The target was an N-acetylmuramoyl-L-alanine amidase C-terminal domain-containing protein from the Bacillus cereus group.

Target sequence: VGGSQPTPPPNQKRNIVEVGGIGKENLAELVSALHSVKMTGNLNLKSDGYIYPVTEPTSDFQLKAFTEYLDRKGWVYTVK

Starting nanobody, numbered sequentially along the chain: QVQLVESGGGLVQAGGSLRLSCAASGRTSSLNSMGWFRQAPGKERESVAAIIFIGGVTHYADSVKGRFTISRDNSKNTVYLQMNSLKPEDTAVYYCAASRRLAFDIAEYYDYWGQGTQVTVSS

Predicted complex (target, then binder):
């Protein structure tokens, strides 16, 4: 729920997707999702024990695929 | 800057083993992943193995799965590539690489590269 964004403008520069804190048990799945669309980013393990990914889609396909994945997981995110 | 120094290459008979080491120095606290690539004469450079520092998630090329193991020591400044059951087709220059990001098998995401160490597997 929360954190979903409308479709980004089609001709904008590549965006950054910041994901709200996710539990460490989801690390392998998140990494697999990023790898499957060839995305990169930083995972940012914080002292509260949660992971705060900052990811870097470089195409509209990557942005759409990754945000749809996040929507299915119900994870909060912001597209910048 | 980060500097990477590989060691452990050499000549080995088919079926043998080698352990490569990559020591990172400099501003290593910014690193989030490291990996090994290799390039044989006349071939394109290919990913061999990678490790993500958070959680220790590893990735391997299909051609080396079950034979090679990437690991990182407790100091977090050195990664190793244990190469078992070596074959002549494993002959290549092996490069250590490091990234501030998740880089897996995508060479363009690696920020720092070593000079390489030669591995030669004789039949």

All structures and binding outcomes here were computed predictions, not measurements.

## Variant 1

The p.Asn32Gly, p.Asp105Asn and p.Tyr109Thr variant looked, in prediction, like a worse binder than the starting design, which was kept. Binder Asn32 in CDR1 had hydrogen-bonded to target Asn42, while Asp105 and Tyr109 in CDR3 had bonded to target His35 and the Lys38 backbone, respectively. Disturbing these bonds together may have been costly, but the variant could not be placed reliably.

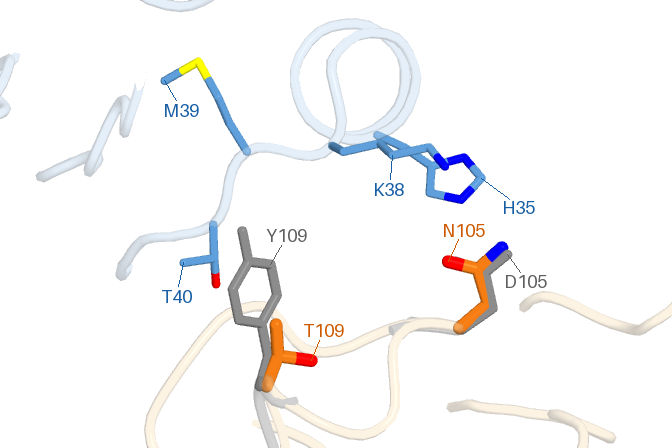
Edits p.Tyr109Thr and p.Asp105Asn laid onto the earlier pose near target His35, Lys38 and Thr40, with old side chains gray, new ones orange and target residues blue. These views use one predicted model apiece and draw its polar contacts as dashes; the description keeps to bonds found in a majority of the models.

## Variant 2

When it came to p.Leu102Phe, p.Ile106Glu and p.Tyr109Phe, all in CDR3, predicted binding got better, making this the best design so far. Phe102 kept leucine's backbone hydrogen bonds to target Thr40 and Gly41 and its contact with Leu43, while also reaching Leu34 and Met39. Phe109 gave up tyrosine's hydrogen bond but lay along target Lys38, Met39 and Thr40. Glu106 lost isoleucine's contact with target Lys38 and only grazed His35. Broader nonpolar packing plausibly explained the gain, though no edit was isolated.

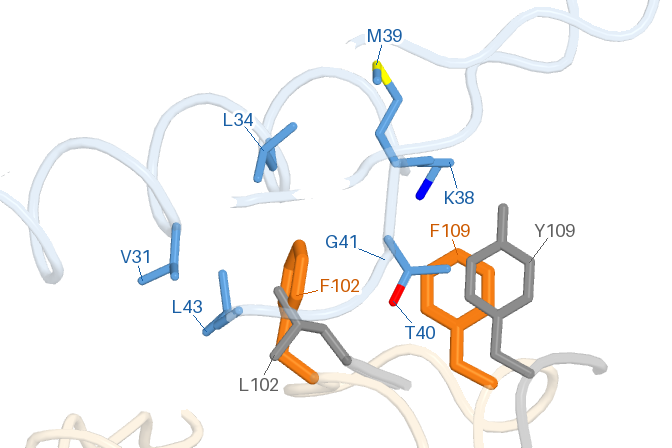
Edits p.Leu102Phe and p.Tyr109Phe beside target Leu34, Lys38, Met39, Thr40 and Leu43.

## Variant 3

Within the binder, p.Ile54Ser and p.Phe102Ile sharply decreased predicted affinity and were dropped. Ile54 in CDR2 had rested against target Leu43, Leu45 and Ile51, a greasy patch poorly suited to a small, polar serine. Isoleucine at 102 also lacked the ring's reach. No dependable pose emerged, so these explanations remained inferences.

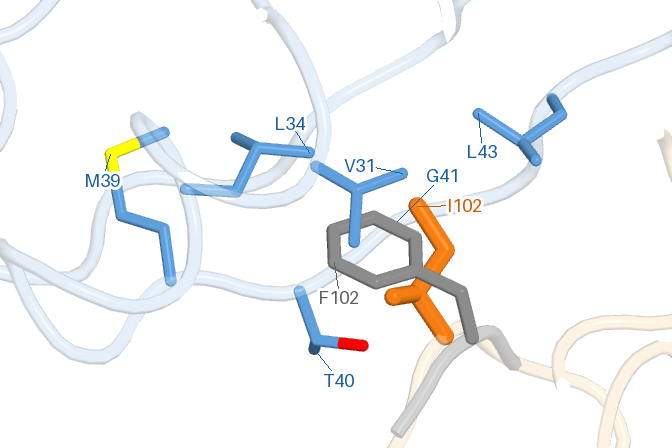
Edit p.Phe102Ile near target Val31, Leu34, Met39 and Leu43.

## Variant 4

The p.Arg101His and p.Phe102Tyr variant looked like a far worse binder in prediction than the best design so far and was discarded. Binder Arg101 had lain along target Thr40 and Gly41, which shorter histidine might cover less well. Tyrosine added a hydroxyl to a ring in largely nonpolar surroundings, where it may have lacked a partner. The new contacts could not be established.

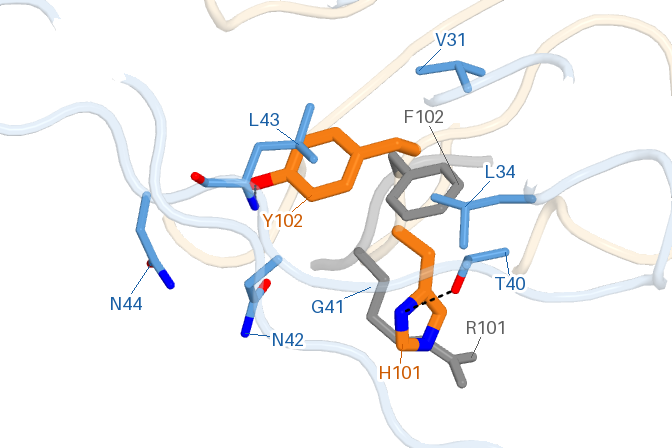
Edits p.Phe102Tyr and p.Arg101His near target Leu34, Thr40, Gly41 and Leu43.

## Variant 5

With p.Gly55Arg, p.Arg101Asn and p.Phe104Ile, modelled binding got much worse, and none was kept. Binder Gly55 had just brushed target Leu27, and Phe104 had covered Val31 and His35 on a target helix. The edits added bulk and charge at 55, shortened 101 and removed the ring at 104. Without a trustworthy pose, their effects could not be separated.

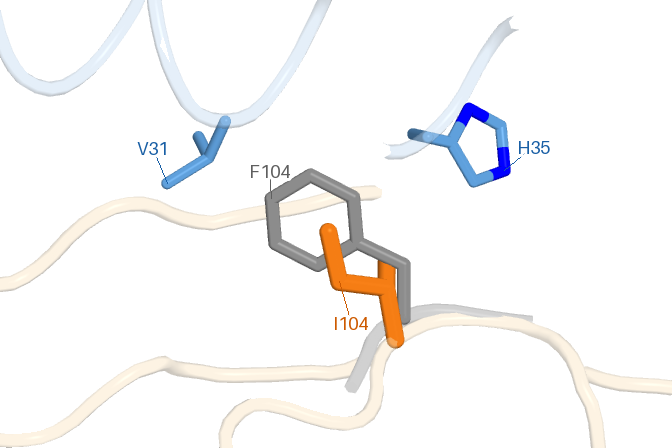
Edit p.Phe104Ile laid onto the earlier pose beside target Val31 and His35.

## Variant 6

The p.Arg100Lys, p.Phe104Tyr and p.Phe109Pro edits greatly decreased predicted affinity and were abandoned. Binder Arg100 had only skimmed target Asn42, and lysine preserved its charge. Tyrosine added polarity beside target Val31 and His35, while proline removed the ring lying along Lys38 to Thr40 and may have distorted CDR3. The variant's placement was uncertain.

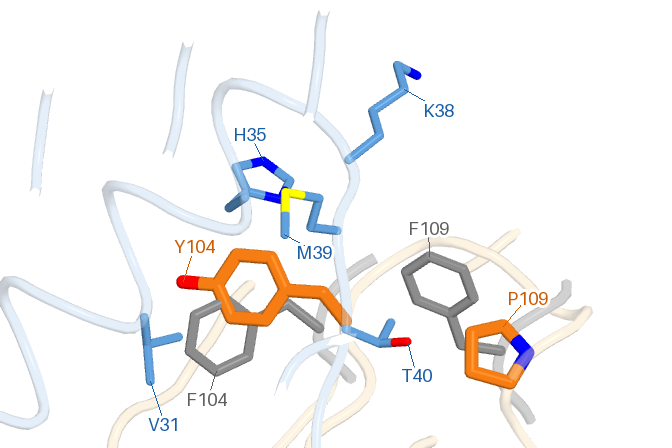
Edits p.Phe104Tyr and p.Phe109Pro near target Val31, His35, Lys38, Met39 and Thr40.

## Variant 7

The p.Phe102Thr and p.Glu106Gln variant was predicted to be a far worse binder and was set aside. Binder Glu106 had hardly met target His35, whereas Phe102 had spanned Leu34, Met39 and Leu43. Replacing that ring with small, polar threonine seemed the likelier cause, although no reliable pose supported this.

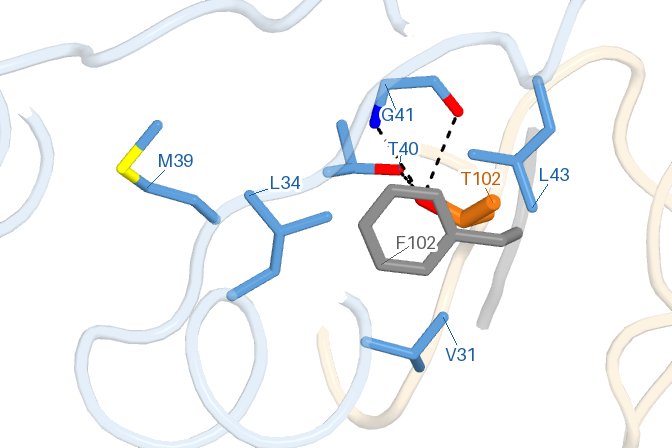
Edit p.Phe102Thr near target Leu34, Met39 and Leu43.

## Variant 8

As for p.Gly55Ala and p.Phe109Val, predicted binding got much worse, so neither was retained. Valine was probably too short to follow target Lys38, Met39 and Thr40 as the binder's ring had. Even alanine, near target Leu27, could have restricted a CDR2 backbone shape that glycine allowed. The model found no convincing arrangement.

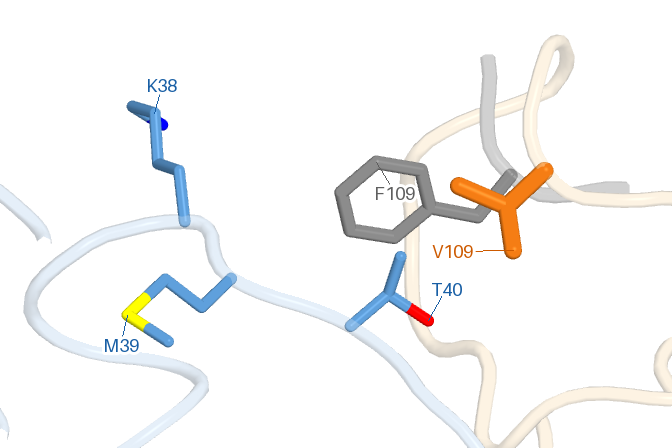
Edit p.Phe109Val beside target Lys38, Met39 and Thr40.

## Variant 9

Within the binder, p.Ile54Val, p.Arg101Asn and p.Phe109Lys lowered computed affinity steeply and were not carried forward. Valine offered less surface to target Leu43, Leu45 and Ile51, and asparagine less to Thr40 and Gly41. Lysine put a positive charge near target Lys38. Any of these could have contributed, but the pose was unresolved.

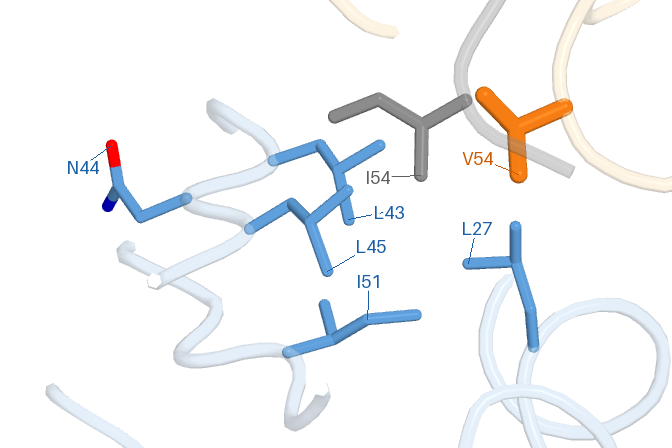
Edit p.Ile54Val near target Leu27, Leu43, Leu45 and Ile51.

## Variant 10

The p.Arg101Tyr and p.Phe104Met variant looked like a far worse binder in the model and was dropped. A rigid ring replaced the flexible arginine along target Thr40 and Gly41, and a flexible chain replaced the ring against Val31 and His35. Shape may have mattered at either site, though the variant had no credible pose.

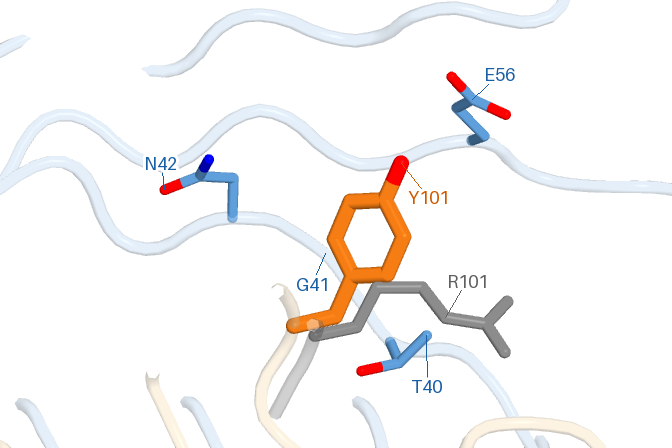
Edit p.Arg101Tyr near target Thr40, Gly41, Asn42 and Glu56.

## Variant 11

When it came to p.Phe53Leu and p.Gly56Asp in CDR2, predicted binding got better, and this became the best design so far. Neither position touched the target consistently, before or after. Elsewhere, binder Asn32 gained contact with target Leu43 and a hydrogen bond to its backbone, and the backbone of binder Ile54 bonded to target Lys24. Binder Ile52 lost contact with target Val31, and Phe102 lost packing against Thr40 and Gly41 but kept its hydrogen bonds. The effect was probably indirect, perhaps through loop shape.

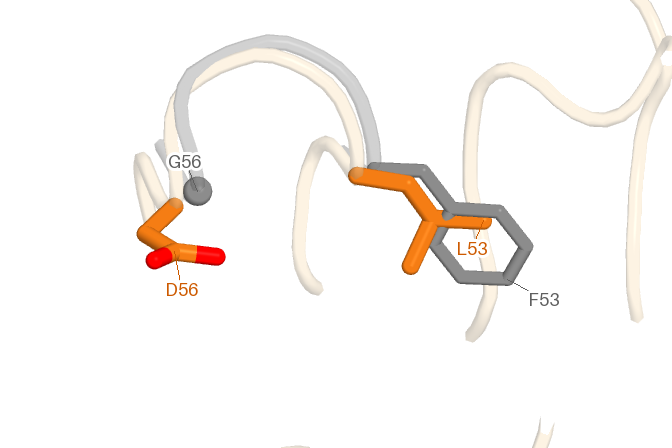
Edits p.Phe53Leu and p.Gly56Asp, with no target residue close enough to draw.

## Variant 12

The p.Ile54Leu, p.Phe104Trp and p.Asp105Asn edits greatly decreased predicted affinity and were discarded. Binder Leu54 still met target Leu43, Leu45 and Ile51 but lost Leu27 and the bond to Lys24. Trp104 touched target Val31 and Ser32 rather than Val31 and His35, and Asn105 lost aspartate's hydrogen bond to His35. Binder Asn32 also released target Leu43. These losses apparently outweighed the extra packing that binder Phe102 gained along target Thr40 to Asn42.

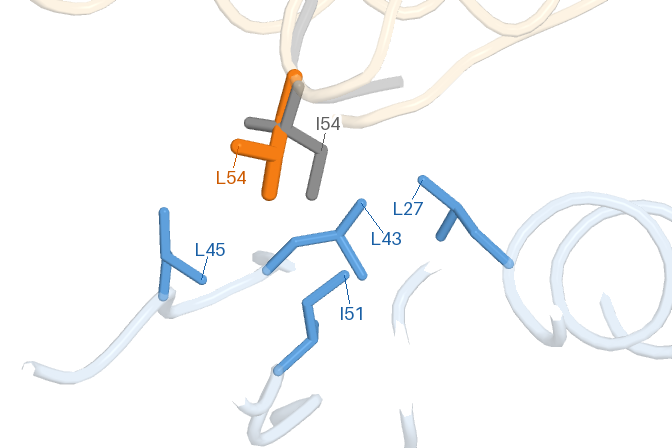
Edit p.Ile54Leu beside target Leu27, Leu43, Leu45 and Ile51.

## Variant 13

The p.Phe102Met and p.Glu106Thr variant looked, in prediction, like a worse binder than the best design so far, which stood. Binder Phe102 had by then been touching target Val31, Leu34, His35 and Leu43. Methionine kept the backbone bonds and touched Leu34, Gly41 and Leu43, but missed Val31 and His35, suggesting it filled the site less fully. Thr106 made no lasting contact. Binder Ile54 also lost target Lys24 and Leu27, and Phe109 lost Met39.

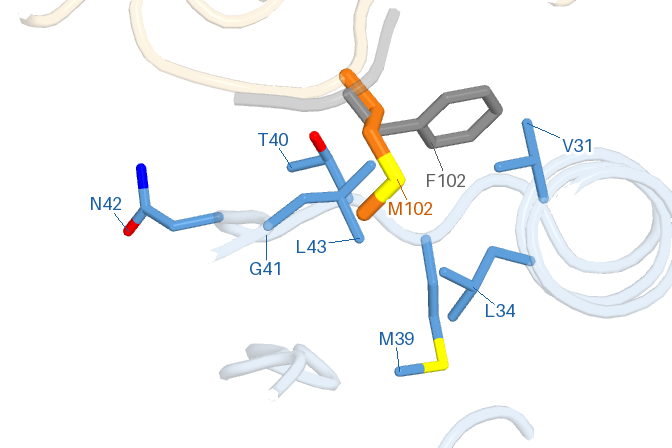
Edit p.Phe102Met near target Val31, Leu34, Gly41 and Leu43.

## Variant 14

With p.Phe102Leu and p.Phe109Tyr, which restored the starting residues, modelled binding got much worse, so both phenylalanines stayed. Binder Leu102 kept the backbone bonds but packed only against target Leu43, and Tyr109 only against Thr40. Binder Ile54 lost its bond to target Lys24, and Arg101 its contact with Gly41. Since Glu106 remained, this supported the value of the phenylalanine pair without ranking the two.

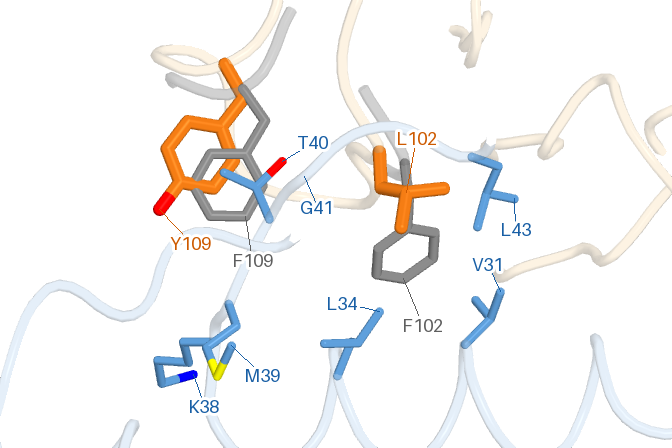
Edits p.Phe102Leu and p.Phe109Tyr near target Val31, Leu34, Lys38, Met39, Thr40 and Leu43.

## Variant 15

Within the binder, p.Ser33Thr and p.Arg100Ser increased predicted affinity, giving a new best design so far. Position 33 in CDR1 had no stable target contact with either residue. Where Arg100 had merely skimmed target Asn42, Ser100 hydrogen-bonded to it through the binder's backbone. The smaller side chain may have let CDR3 settle closer, though Thr33 could also have contributed.

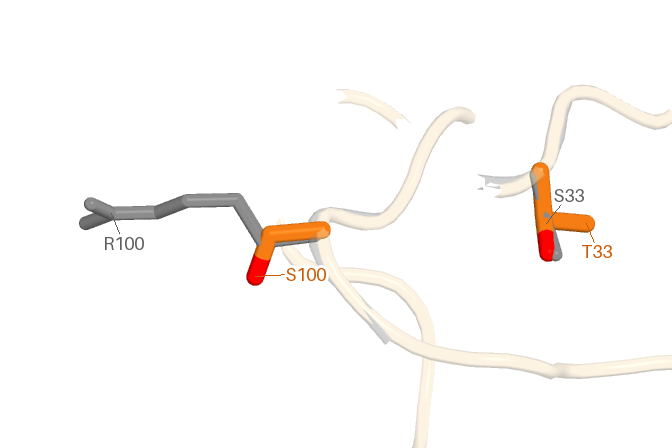
Edits p.Arg100Ser and p.Ser33Thr, with no target residue near enough to be drawn.

## Variant 16

The p.Gly55Tyr, p.Ser100Leu and p.Phe109Asn variant was predicted to be a far worse binder and was set aside. Tyrosine introduced bulk near target Leu27, leucine may have disturbed the backbone bond to Asn42, and asparagine removed the ring along Lys38 to Thr40. No reliable pose was available to check these ideas.

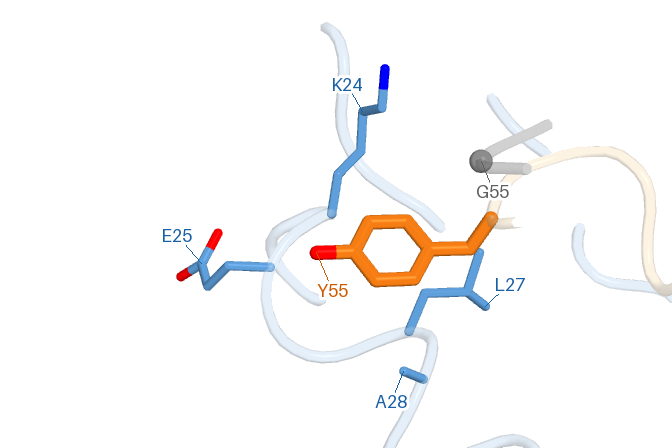
Edit p.Gly55Tyr near target Lys24, Glu25, Leu27 and Ala28.

## Variant 17

As for p.Gly55Val and p.Phe102Met, predicted binding got much worse, and neither was kept. Methionine again replaced the ring against target Val31, Leu34, His35 and Leu43. It had allowed a defined pose in variant 13, but none emerged here. That cast suspicion on the branched valine near target Leu27, although the two variants differed elsewhere too.

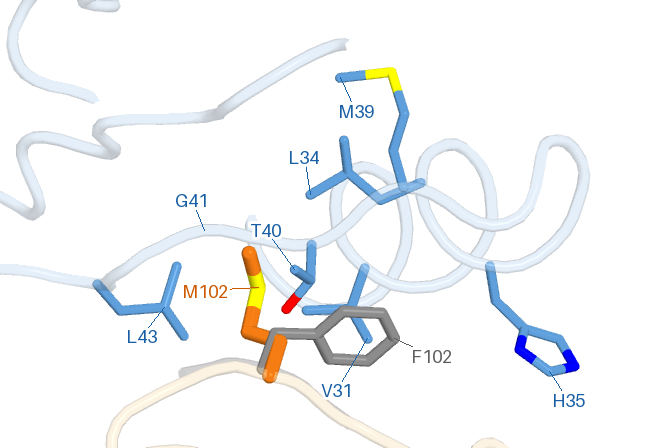
Edit p.Phe102Met near target Val31, Leu34, His35 and Leu43.

## The final design and the target's preferences

Variant 15 was the best overall, with a confidently modelled interface and far better predicted binding than the start. It carried p.Ser33Thr, p.Phe53Leu, p.Gly56Asp, p.Arg100Ser, p.Leu102Phe, p.Ile106Glu and p.Tyr109Phe.

Final sequence: QVQLVESGGGLVQAGGSLRLSCAASGRTSSLNTMGWFRQAPGKERESVAAIILIGDVTHYADSVKGRFTISRDNSKNTVYLQMNSLKPEDTAVYYCAASSRFAFDEAEFYDYWGQGTQVTVSS

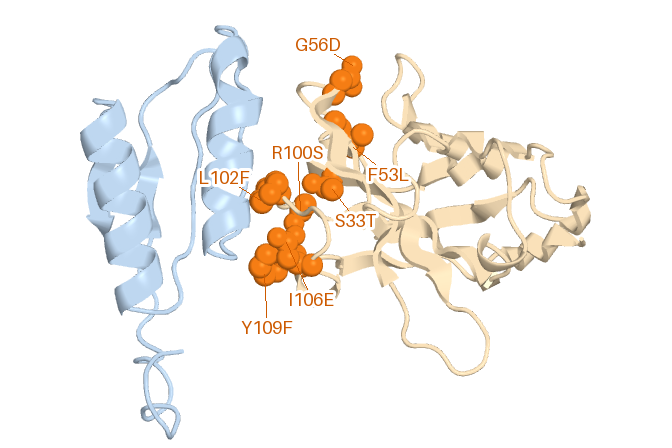
The whole final complex, with the target pale blue, the binder pale orange and side chains differing from the start as orange spheres.

The predictions favored nonpolar coverage of the target's helical face and adjoining loop. In CDR3, that meant Phe102 against target Val31, Leu34, His35 and Leu43, Phe104 against Val31 and His35, and Phe109 along Lys38 to Thr40. In CDR2, Ile54 covered target Leu27, Leu43, Leu45 and Ile51, and Val57 met Leu27 and Ala28.

The favored hydrogen bonds joined binder Asn32 to the target Leu43 backbone and binder Asp105 to target His35. The binder's backbone supplied others, from Ile54 to target Lys24, from the small Ser100 to Asn42, and from Phe102 to Thr40 and Gly41. Binder Arg101 provided a long side chain along target Thr40 and Gly41.

Although edits always came in combination, the predictions argued against adding a side chain at binder Gly55, replacing Ile54, Arg101 or Asp105, or trading the three CDR3 phenylalanines for smaller, more flexible, bulkier or hydroxyl-bearing residues.